# Refining a minibinder against LolA

The target is LolA, the bacterial carrier protein for outer membrane lipoproteins, and the binder has 71 residues.

Target sequence: MRAVIFLVILIGSLWAEGEFTEKRYIYALDKTTVFKGSITITKGATIVRYTSPEKKTLIQSGKTLTVEDADTNTSQVIDLSKQIDMSLYFSFMRSIYNQDFSGLETYFEVTREGETYHLLPKSEAKRAIKKMDITMRNGEMHRMTIYFTNQDVIEIETL

Starting design: QINIDFEAKRDDDGNLVLTAKVESDDGVRYYRETYPLPDDDDDDDDFDDDDLYGYRFNYFFYFIQKYFPRR

Predicted complex (target, then binder):
Amino acid sequence: MRAVIFLVILIGSLWAEGEFTEKRYIYALDKTTVFKGSITITKGATIVRYTSPEKKTLIQSGKTLTVEDADTNTSQVIDLSKQIDMSLYFSFMRSIYNQDFSGLETYFEVTREGETYHLLPKSEAKRAIKKMDITMRNGEMHRMTIYFTNQDVIEIETL
Amino acid sequence: QINIDFEAKRDDDGNLVLTAKVESDDGVRYYRETYPLPDDDDDDDDFDDDDLYGYRFNYFFYFIQKYFPRR
Repeated sequence: MRAVIFLVILIGSLWAEGEFTEKRYIYALDKTTVFKGSITITKGATIVRYTSPEKKTLIQSGKTLTVEDADTNTSQVIDLSKQIDMSLYFSFMRSIYNQDFSGLETYFEVTREGETYHLLPKSEAKRAIKKMDITMRNGEMHRMTIYFTNQDVIEIETL
Repeated sequence: QINIDFEAKRDDDGNLVLTAKVESDDGVRYYRETYPLPDDDDDDDDFDDDDLYGYRFNYFFYFIQKYFPRR
């Protein structure tokens, strides 16, 4: 009982975390760029720490995105209030990592086949996203693939 | 502290033109990248604004990774 209480206290601000490989295929360049890092999701923030190709930390909270460079100890705060698609992307990531797809059903028709979720866009999401596939493993996100209408592809795979 | 305005357009030659207007306390900076689309060169293709919308997303992320913040 005491160990369970301590674990709950220690996780109280942490919603999700994990290491990942992220592949971004850019159709116009016919090029795939590979990023590696870790993600930490708390109640108030989504923190993405890239270690490759460069050590860069992205902190999304509310309508802002803070970009930090660990090597130079510099940062910039970017206003996302006019970048609704970026804000939605971080919102989707938070929902998926927390295994809470209810927030996604506003923008996607969600169907399940075994451990894979197929998300077909509806409404405004159809402008940018062709489909999205999410594979779970042991109840946790293992792979997410986003197919864009411009034929770009983003694949995130957890370690 | 900064505002970034991304725009994706197709020029008269059929190229994809991606621009970023970055406004900060230090002023305004413009970034532009032009790519030939890897599809065919037929300008009759039904390539509309919805097709360009996805480029804004990946360009924004790639731009942030490439240019912000730097030594």

Every structure and every shift in binding described here comes from computation, with nothing measured.

The binder's first strand pairs, through the backbone of Ile2, with target Val77 and Asp79. Its helix supplies much of the remaining interface. Binder Asp50 forms a salt bridge with target Arg127, while binder Phe57, Phe60, Phe61 and Ile64 rest on a largely hydrophobic target surface that includes Tyr50, Ile78, Met86 and Phe148. The loop after the helix lies against the target strands bearing Val67 and Gln76.

Each mutant is built from and compared with the incumbent, the best design so far.

## Asp50Ile, Gly54Tyr, Ile64Tyr and Pro69Glu

These changes are predicted to be strongly deleterious. The mutant has no reliable pose, so only the old contacts offer clues. Isoleucine cannot keep the salt bridge to target Arg127, the tyrosines add bulk near target Asn150 and Ile78, and glutamate brings negative charge where proline touched target Glu68 and Asp69. Any of these could contribute.

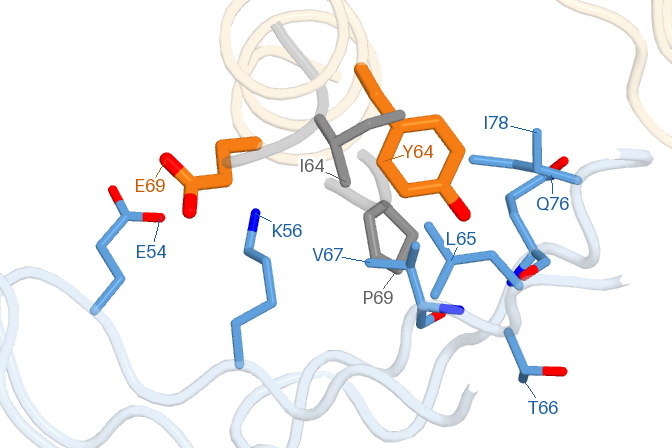
Pro69Glu and Ile64Tyr laid onto the earlier pose, with old side chains gray, new ones orange, and target residues, including Lys56, Val67 and Ile78, blue. These views use one predicted model apiece and draw its polar contacts as dashes; only those that persist from model to model count as bonds in the text.

## Gly54Ala

This mutant is superior by the score. In the binder helix, glycine only grazed target Asn150, whereas alanine packs against target Ala128, Phe148 and Asn150. Binder Phe68 also gains target Val67. The added methyl group probably fills a small gap, and alanine generally stabilizes helices better than glycine. The mutant becomes the incumbent.

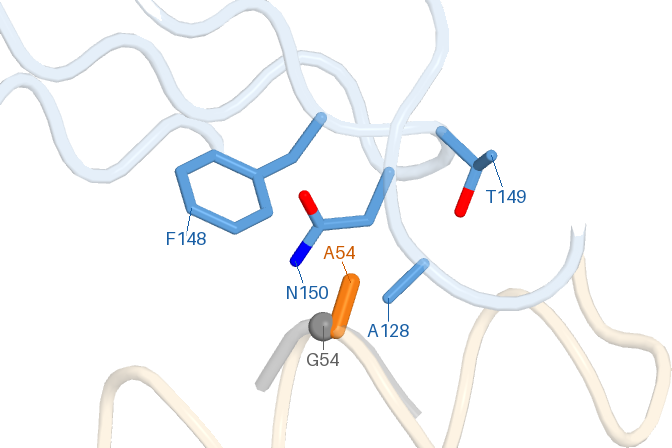
Gly54Ala with target Ala128, Phe148 and Asn150.

## Leu37Ile, Phe57Asp, Gln65Arg and Lys66Ala

The combination is far inferior by the score, and its placement is uncertain. Binder Leu37 and Lys66 had little contact to lose, while Gln65 lay against target Phe35 and Tyr50. Phe57Asp is a plausible, unproven culprit: it replaces a ring packed on target Met86, Tyr89 and Phe148 with a carboxylate, costly to bury and close to target Asp85.

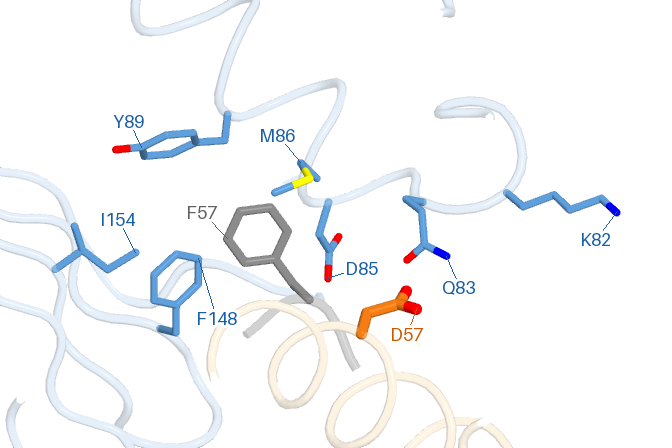
Phe57Asp with target Asp85, Met86, Tyr89 and Phe148.

## Asp50Glu

Asp50Glu is predicted to be neutral. Either acid packs against target Arg127, so the longer side chain preserves both charge and partner. Binder Phe61 picks up target Phe35 without evident benefit, and the incumbent keeps aspartate.

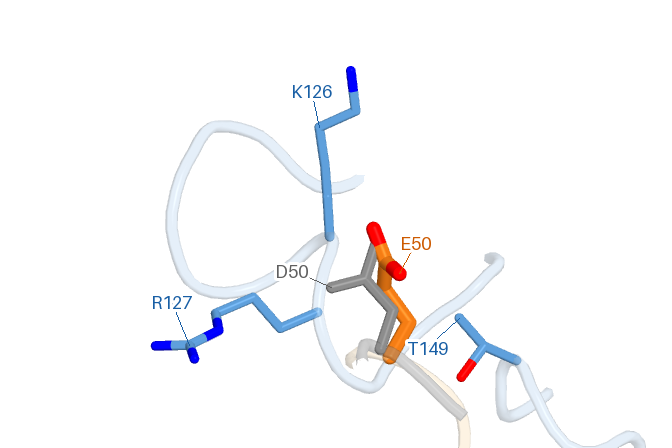
Asp50Glu with target Lys126, Arg127 and Thr149.

## Tyr53Thr, Ala54Met, Ile64Tyr and Arg70Lys

Together these are predicted to be severely deleterious, and no dependable pose emerges. Binder Tyr53 had hydrogen bonded to target Arg127 and packed on target Ala128, a reach that threonine lacks. Methionine may overfill the space at binder position 54, as may tyrosine at 64. Arg70Lys is chemically mild, but the effects cannot be separated.

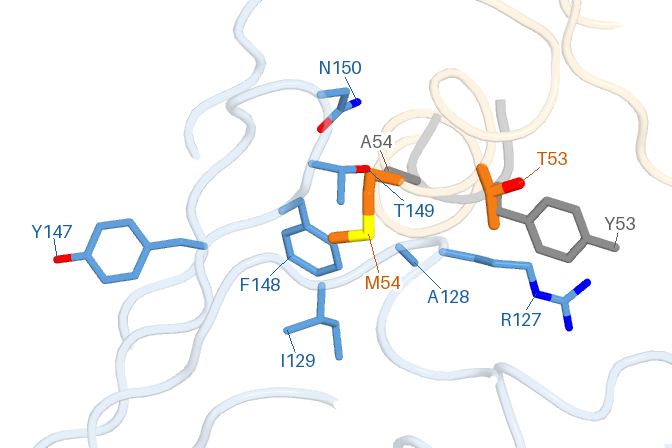
Ala54Met and Tyr53Thr laid onto the earlier pose, with target Arg127, Ala128 and Phe148.

## Arg70Leu

The score rates this mutant level with the incumbent. The binder loop keeps its backbone hydrogen bond to target Gln76, and leucine adds packing on that residue. The positive charge appears dispensable, but the change is not adopted here.

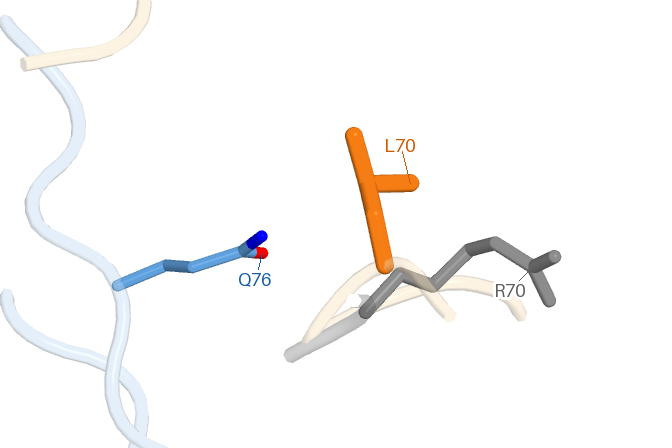
Arg70Leu beside target Gln76.

## Leu16Gln and Ile64Val

This pair is predicted to be strongly deleterious. The contacts hardly explain so large a drop: binder position 16 still brushes target Ala28, and valine still touches target Val67 and Ile78, though binder Tyr55 loses target Asn150. Valine may fill its site less fully, or a polar residue in the second strand may unsettle the binder's fold.

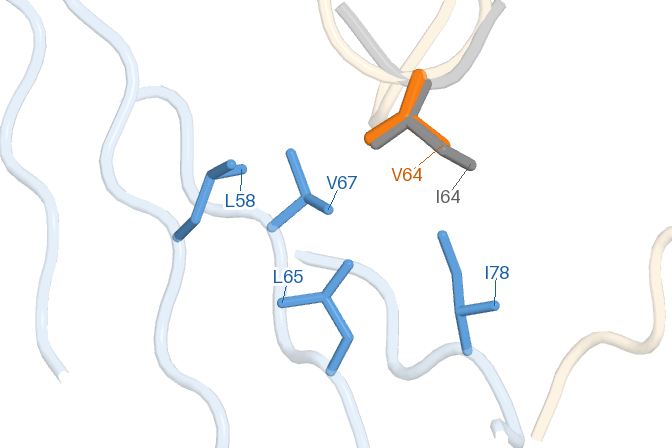
Ile64Val with target Leu58, Leu65, Val67 and Ile78.

## Pro36Tyr, Asp51Glu, Phe57Met and Asn58Pro

By the score, this mutant is much inferior. No trustworthy pose is found. Binder Pro36 and Asp51 were marginal contacts, but Asn58 hydrogen bonded to target Arg24 and Asp152. Proline cannot reproduce those bonds and tends to break helices, making it a likely suspect. Methionine also removes the ring that met target Tyr89 and Phe148.

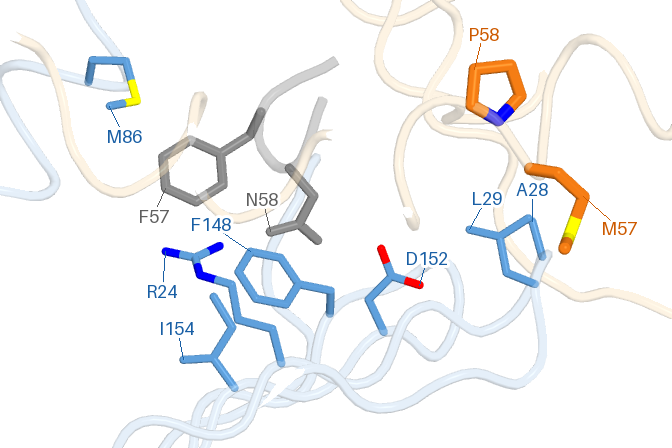
Phe57Met and Asn58Pro laid onto the earlier pose, with target Arg24, Met86, Phe148 and Asp152.

## Tyr55Trp, Phe57Tyr, Phe60Leu and Pro69Leu

These changes are predicted to be highly deleterious, leaving the pose unresolved. The first three alter helix residues that packed on target Asn150, Phe148 and Met86, respectively, and the fourth removes a rigid proline from the loop beside target Val67. The cause is unclear, but a broadly hydrophobic character evidently does not guarantee a fit.

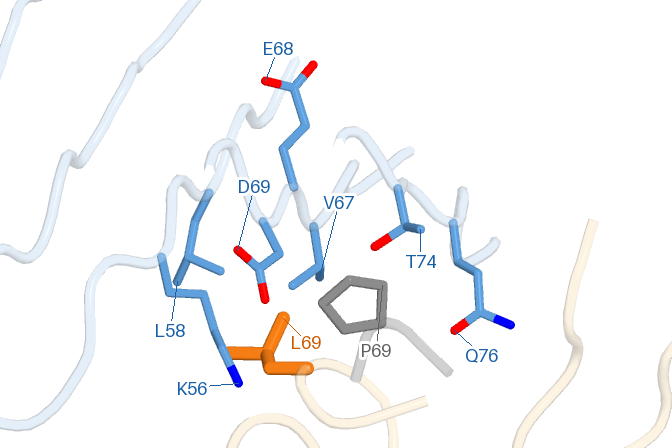
Pro69Leu laid onto the earlier pose, with target Val67, Glu68, Asp69 and Gln76.

## Arg71Gln

The predicted effect is neutral. At the binder's C-terminus, arginine skimmed target Thr74 and glutamine skims target Gln76, so neither side chain seems to contribute much. Binder Phe61 again gains target Phe35, and the incumbent stands.

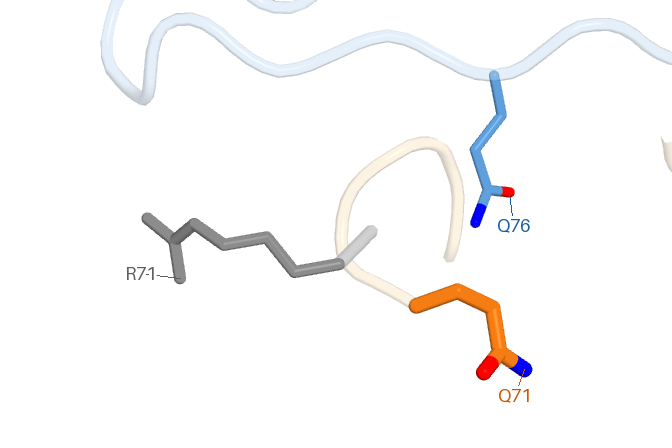
Arg71Gln near target Gln76, with the old binder laid onto the new pose.

## Asp51Glu, Phe60Leu, Gln65Arg and Phe68Tyr

This mutant is inferior by the score, despite some attractive new contacts. Binder Glu51 packs on target Asn150, and Leu60 keeps target Gln83 and Met86. Binder Arg65 gains a salt bridge to target Glu22 and a hydrogen bond to target Tyr50, but sits near the like charge of target Arg24.

Meanwhile, binder Tyr68 loses target Val67 and Ile78, Ile4 loses target Ile78, Ala54 loses target Phe148, and Arg70 loses its bond to target Gln76. The polar gains apparently cannot repay these losses.

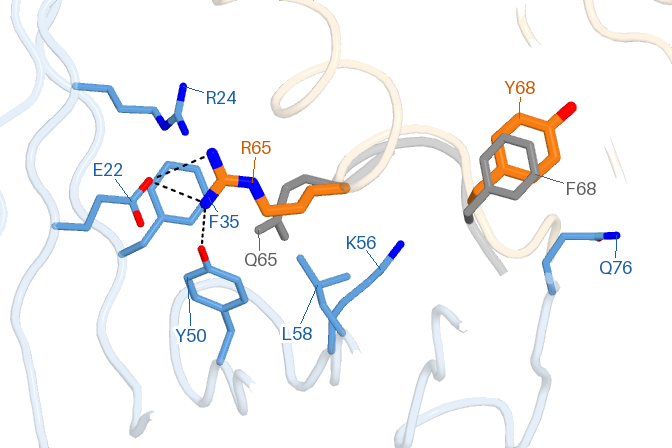
Gln65Arg and Phe68Tyr with target Glu22, Arg24, Tyr50 and Gln76.

## Asp5Gln and Phe61Tyr

The pair is predicted to be deleterious. Binder position 5 stays in faint contact with target Gln83. Binder Phe61 packed on target Arg24, and tyrosine adds target Tyr50, Leu58 and Met86, with a hydrogen bond to Tyr50. However, binder Phe68 loses target Val67 and Arg70 loses its bond to target Gln76. Accommodating the hydroxyl may shift the loop, although neither change is tested alone.

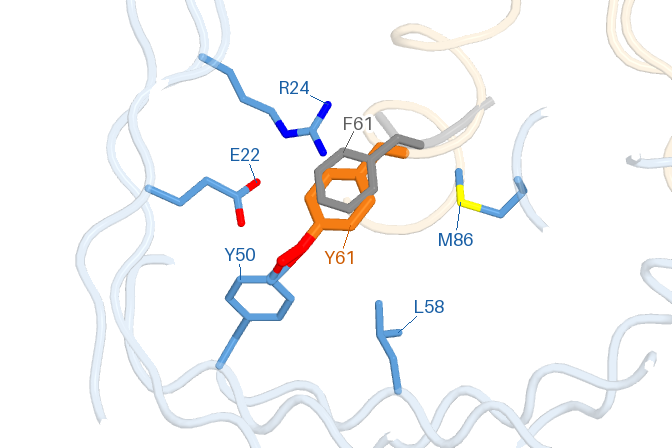
Phe61Tyr with target Arg24, Tyr50, Leu58 and Met86.

## Leu37Asn and Ala54Gln

The score places this mutant below the incumbent. Binder Asn37 gives up a slight touch on target Ala28. Binder Gln54 retains target Ala128 and Asn150 but loses Phe148, and binder Phe68 slips off target Val67. Position 54 probably suits a small nonpolar group better, though the loop change may share the blame.

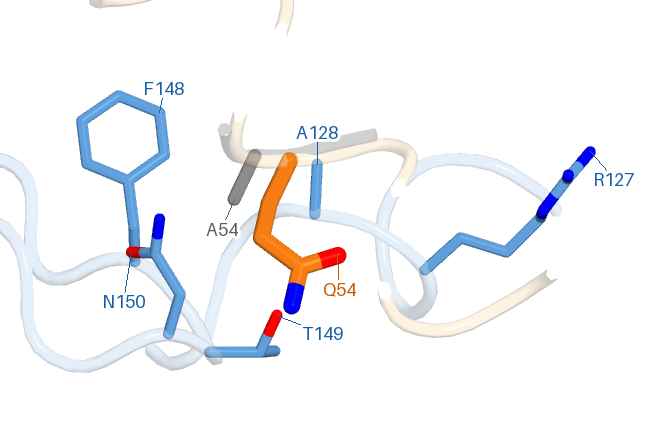
Ala54Gln with target Ala128, Phe148 and Asn150.

## Asp49Glu, Phe60Met, Arg70Leu and Arg71Gln

This combination is predicted to be beneficial. Binder Glu49 and Gln71 make no lasting target contact, while Leu70 packs on target Gln76. Binder Met60 keeps target Met86 but releases Gln83. Nearby, binder Ile64 gains target Leu65 and Met86; elsewhere, binder Asp51 gains target Asn150 and Pro69 loses target Glu68.

Flexible methionine may let the helix settle more snugly. Arg70Leu and Arg71Gln were each neutral alone, which points toward Phe60Met without excluding Asp49Glu or a joint effect. All four changes pass into the new incumbent.

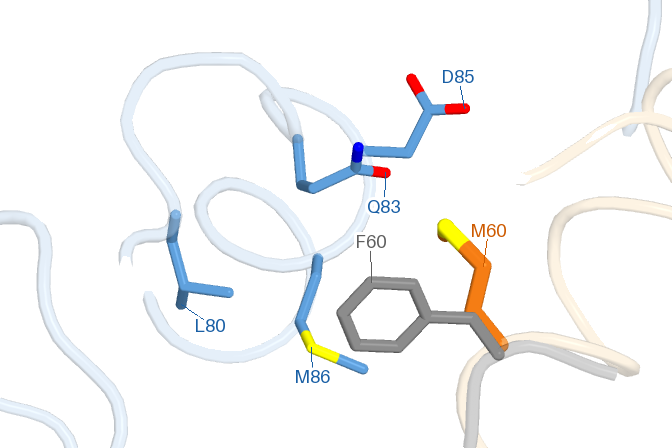
Phe60Met with target Leu80, Gln83 and Met86.

## Leu16Phe and Leu70Phe

These changes are predicted to be deleterious. Binder Phe70 only repeats leucine's contacts with target Gln76, and Phe16 makes no steady target contact. Binder Tyr53 gains target Ala128 and Pro69 regains target Glu68, but Ile64 loses target Met86. That hydrophobic contact may matter more than the gains, and the incumbent keeps both leucines.

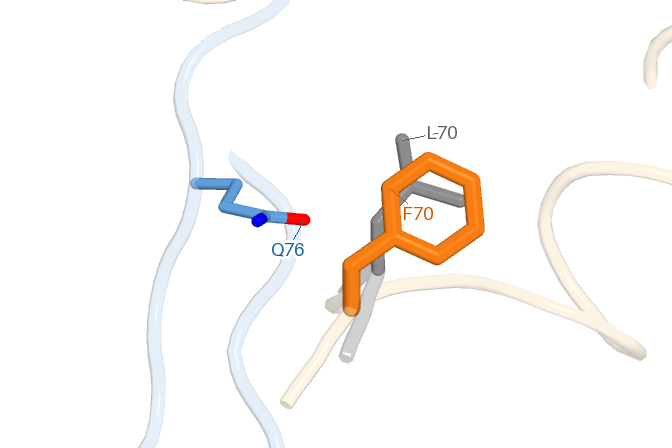
Leu70Phe beside target Gln76.

## Tyr62Glu and Phe68Leu

This mutant is superior by the score. Binder Tyr62 had no stable target contact, and glutamate just reaches target Arg24, a complementary charge. Binder Leu68 keeps the packing on target Val67, Gln76 and Ile78, though the backbone bond to target Lys56 goes.

Binder Ile2 gains target Ile78, and Ile64 and Leu70 both gain target Val67, while Pro69 loses target Val67, Asp69 and Thr74. The smaller leucine may allow this repacking, but the credit cannot be divided. Both changes are kept.

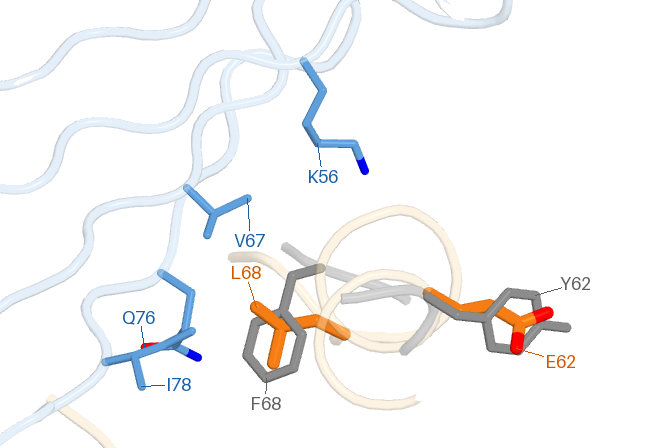
Phe68Leu and Tyr62Glu, with target Lys56, Val67, Gln76 and Ile78.

## The resulting design

The best design overall carries Asp49Glu, Gly54Ala, Phe60Met, Tyr62Glu, Phe68Leu, Arg70Leu and Arg71Gln. It is far superior to the start by the score, and its interface is predicted with confidence.

Final sequence: QINIDFEAKRDDDGNLVLTAKVESDDGVRYYRETYPLPDDDDDDDDFDEDDLYAYRFNYMFEFIQKYLPLQ

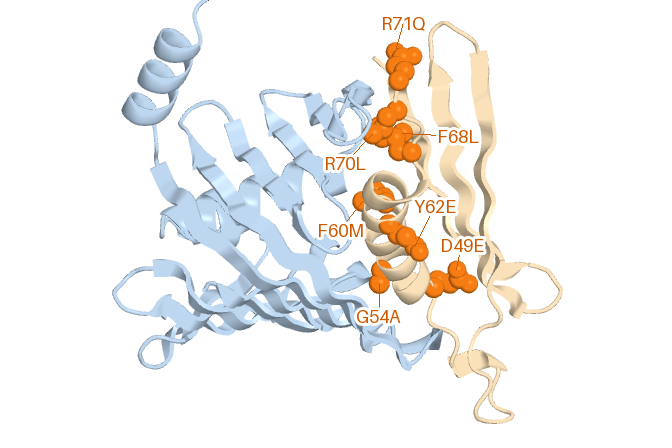
The whole final complex, with the target pale blue, the binder pale orange, and side chains that differ from the start as orange spheres.

## What LolA wants from a binder

The predictions favor a helix with closely fitted nonpolar side chains. Binder position 54 has the clearest evidence: alanine, against target Phe148 and Asn150, beats glycine, and larger residues appear only in inferior mutants. With less certainty, since changes came in groups, the favored binder residues are phenylalanine at 57 and 61 against target Tyr89, methionine at 60 against target Met86, and isoleucine at 64 and leucine at 68 against target Val67 and Ile78.

Polar contacts frame this core. The best model retains backbone pairing of binder Ile2 with target Val77 and Asp79, binder Tyr53 and an acid at 50 beside target Arg127, and binder Asn58 bonded to target Asp152. It also pairs binder Arg56 with target Asp85. Binder positions 70 and 71 can shed their positive charge.

The predictions argue against proline within the helix, charge at binder position 57, extra bulk at 54 or 64, and new polar bonds that come at the expense of packing around target Val67, Ile78 and Phe148.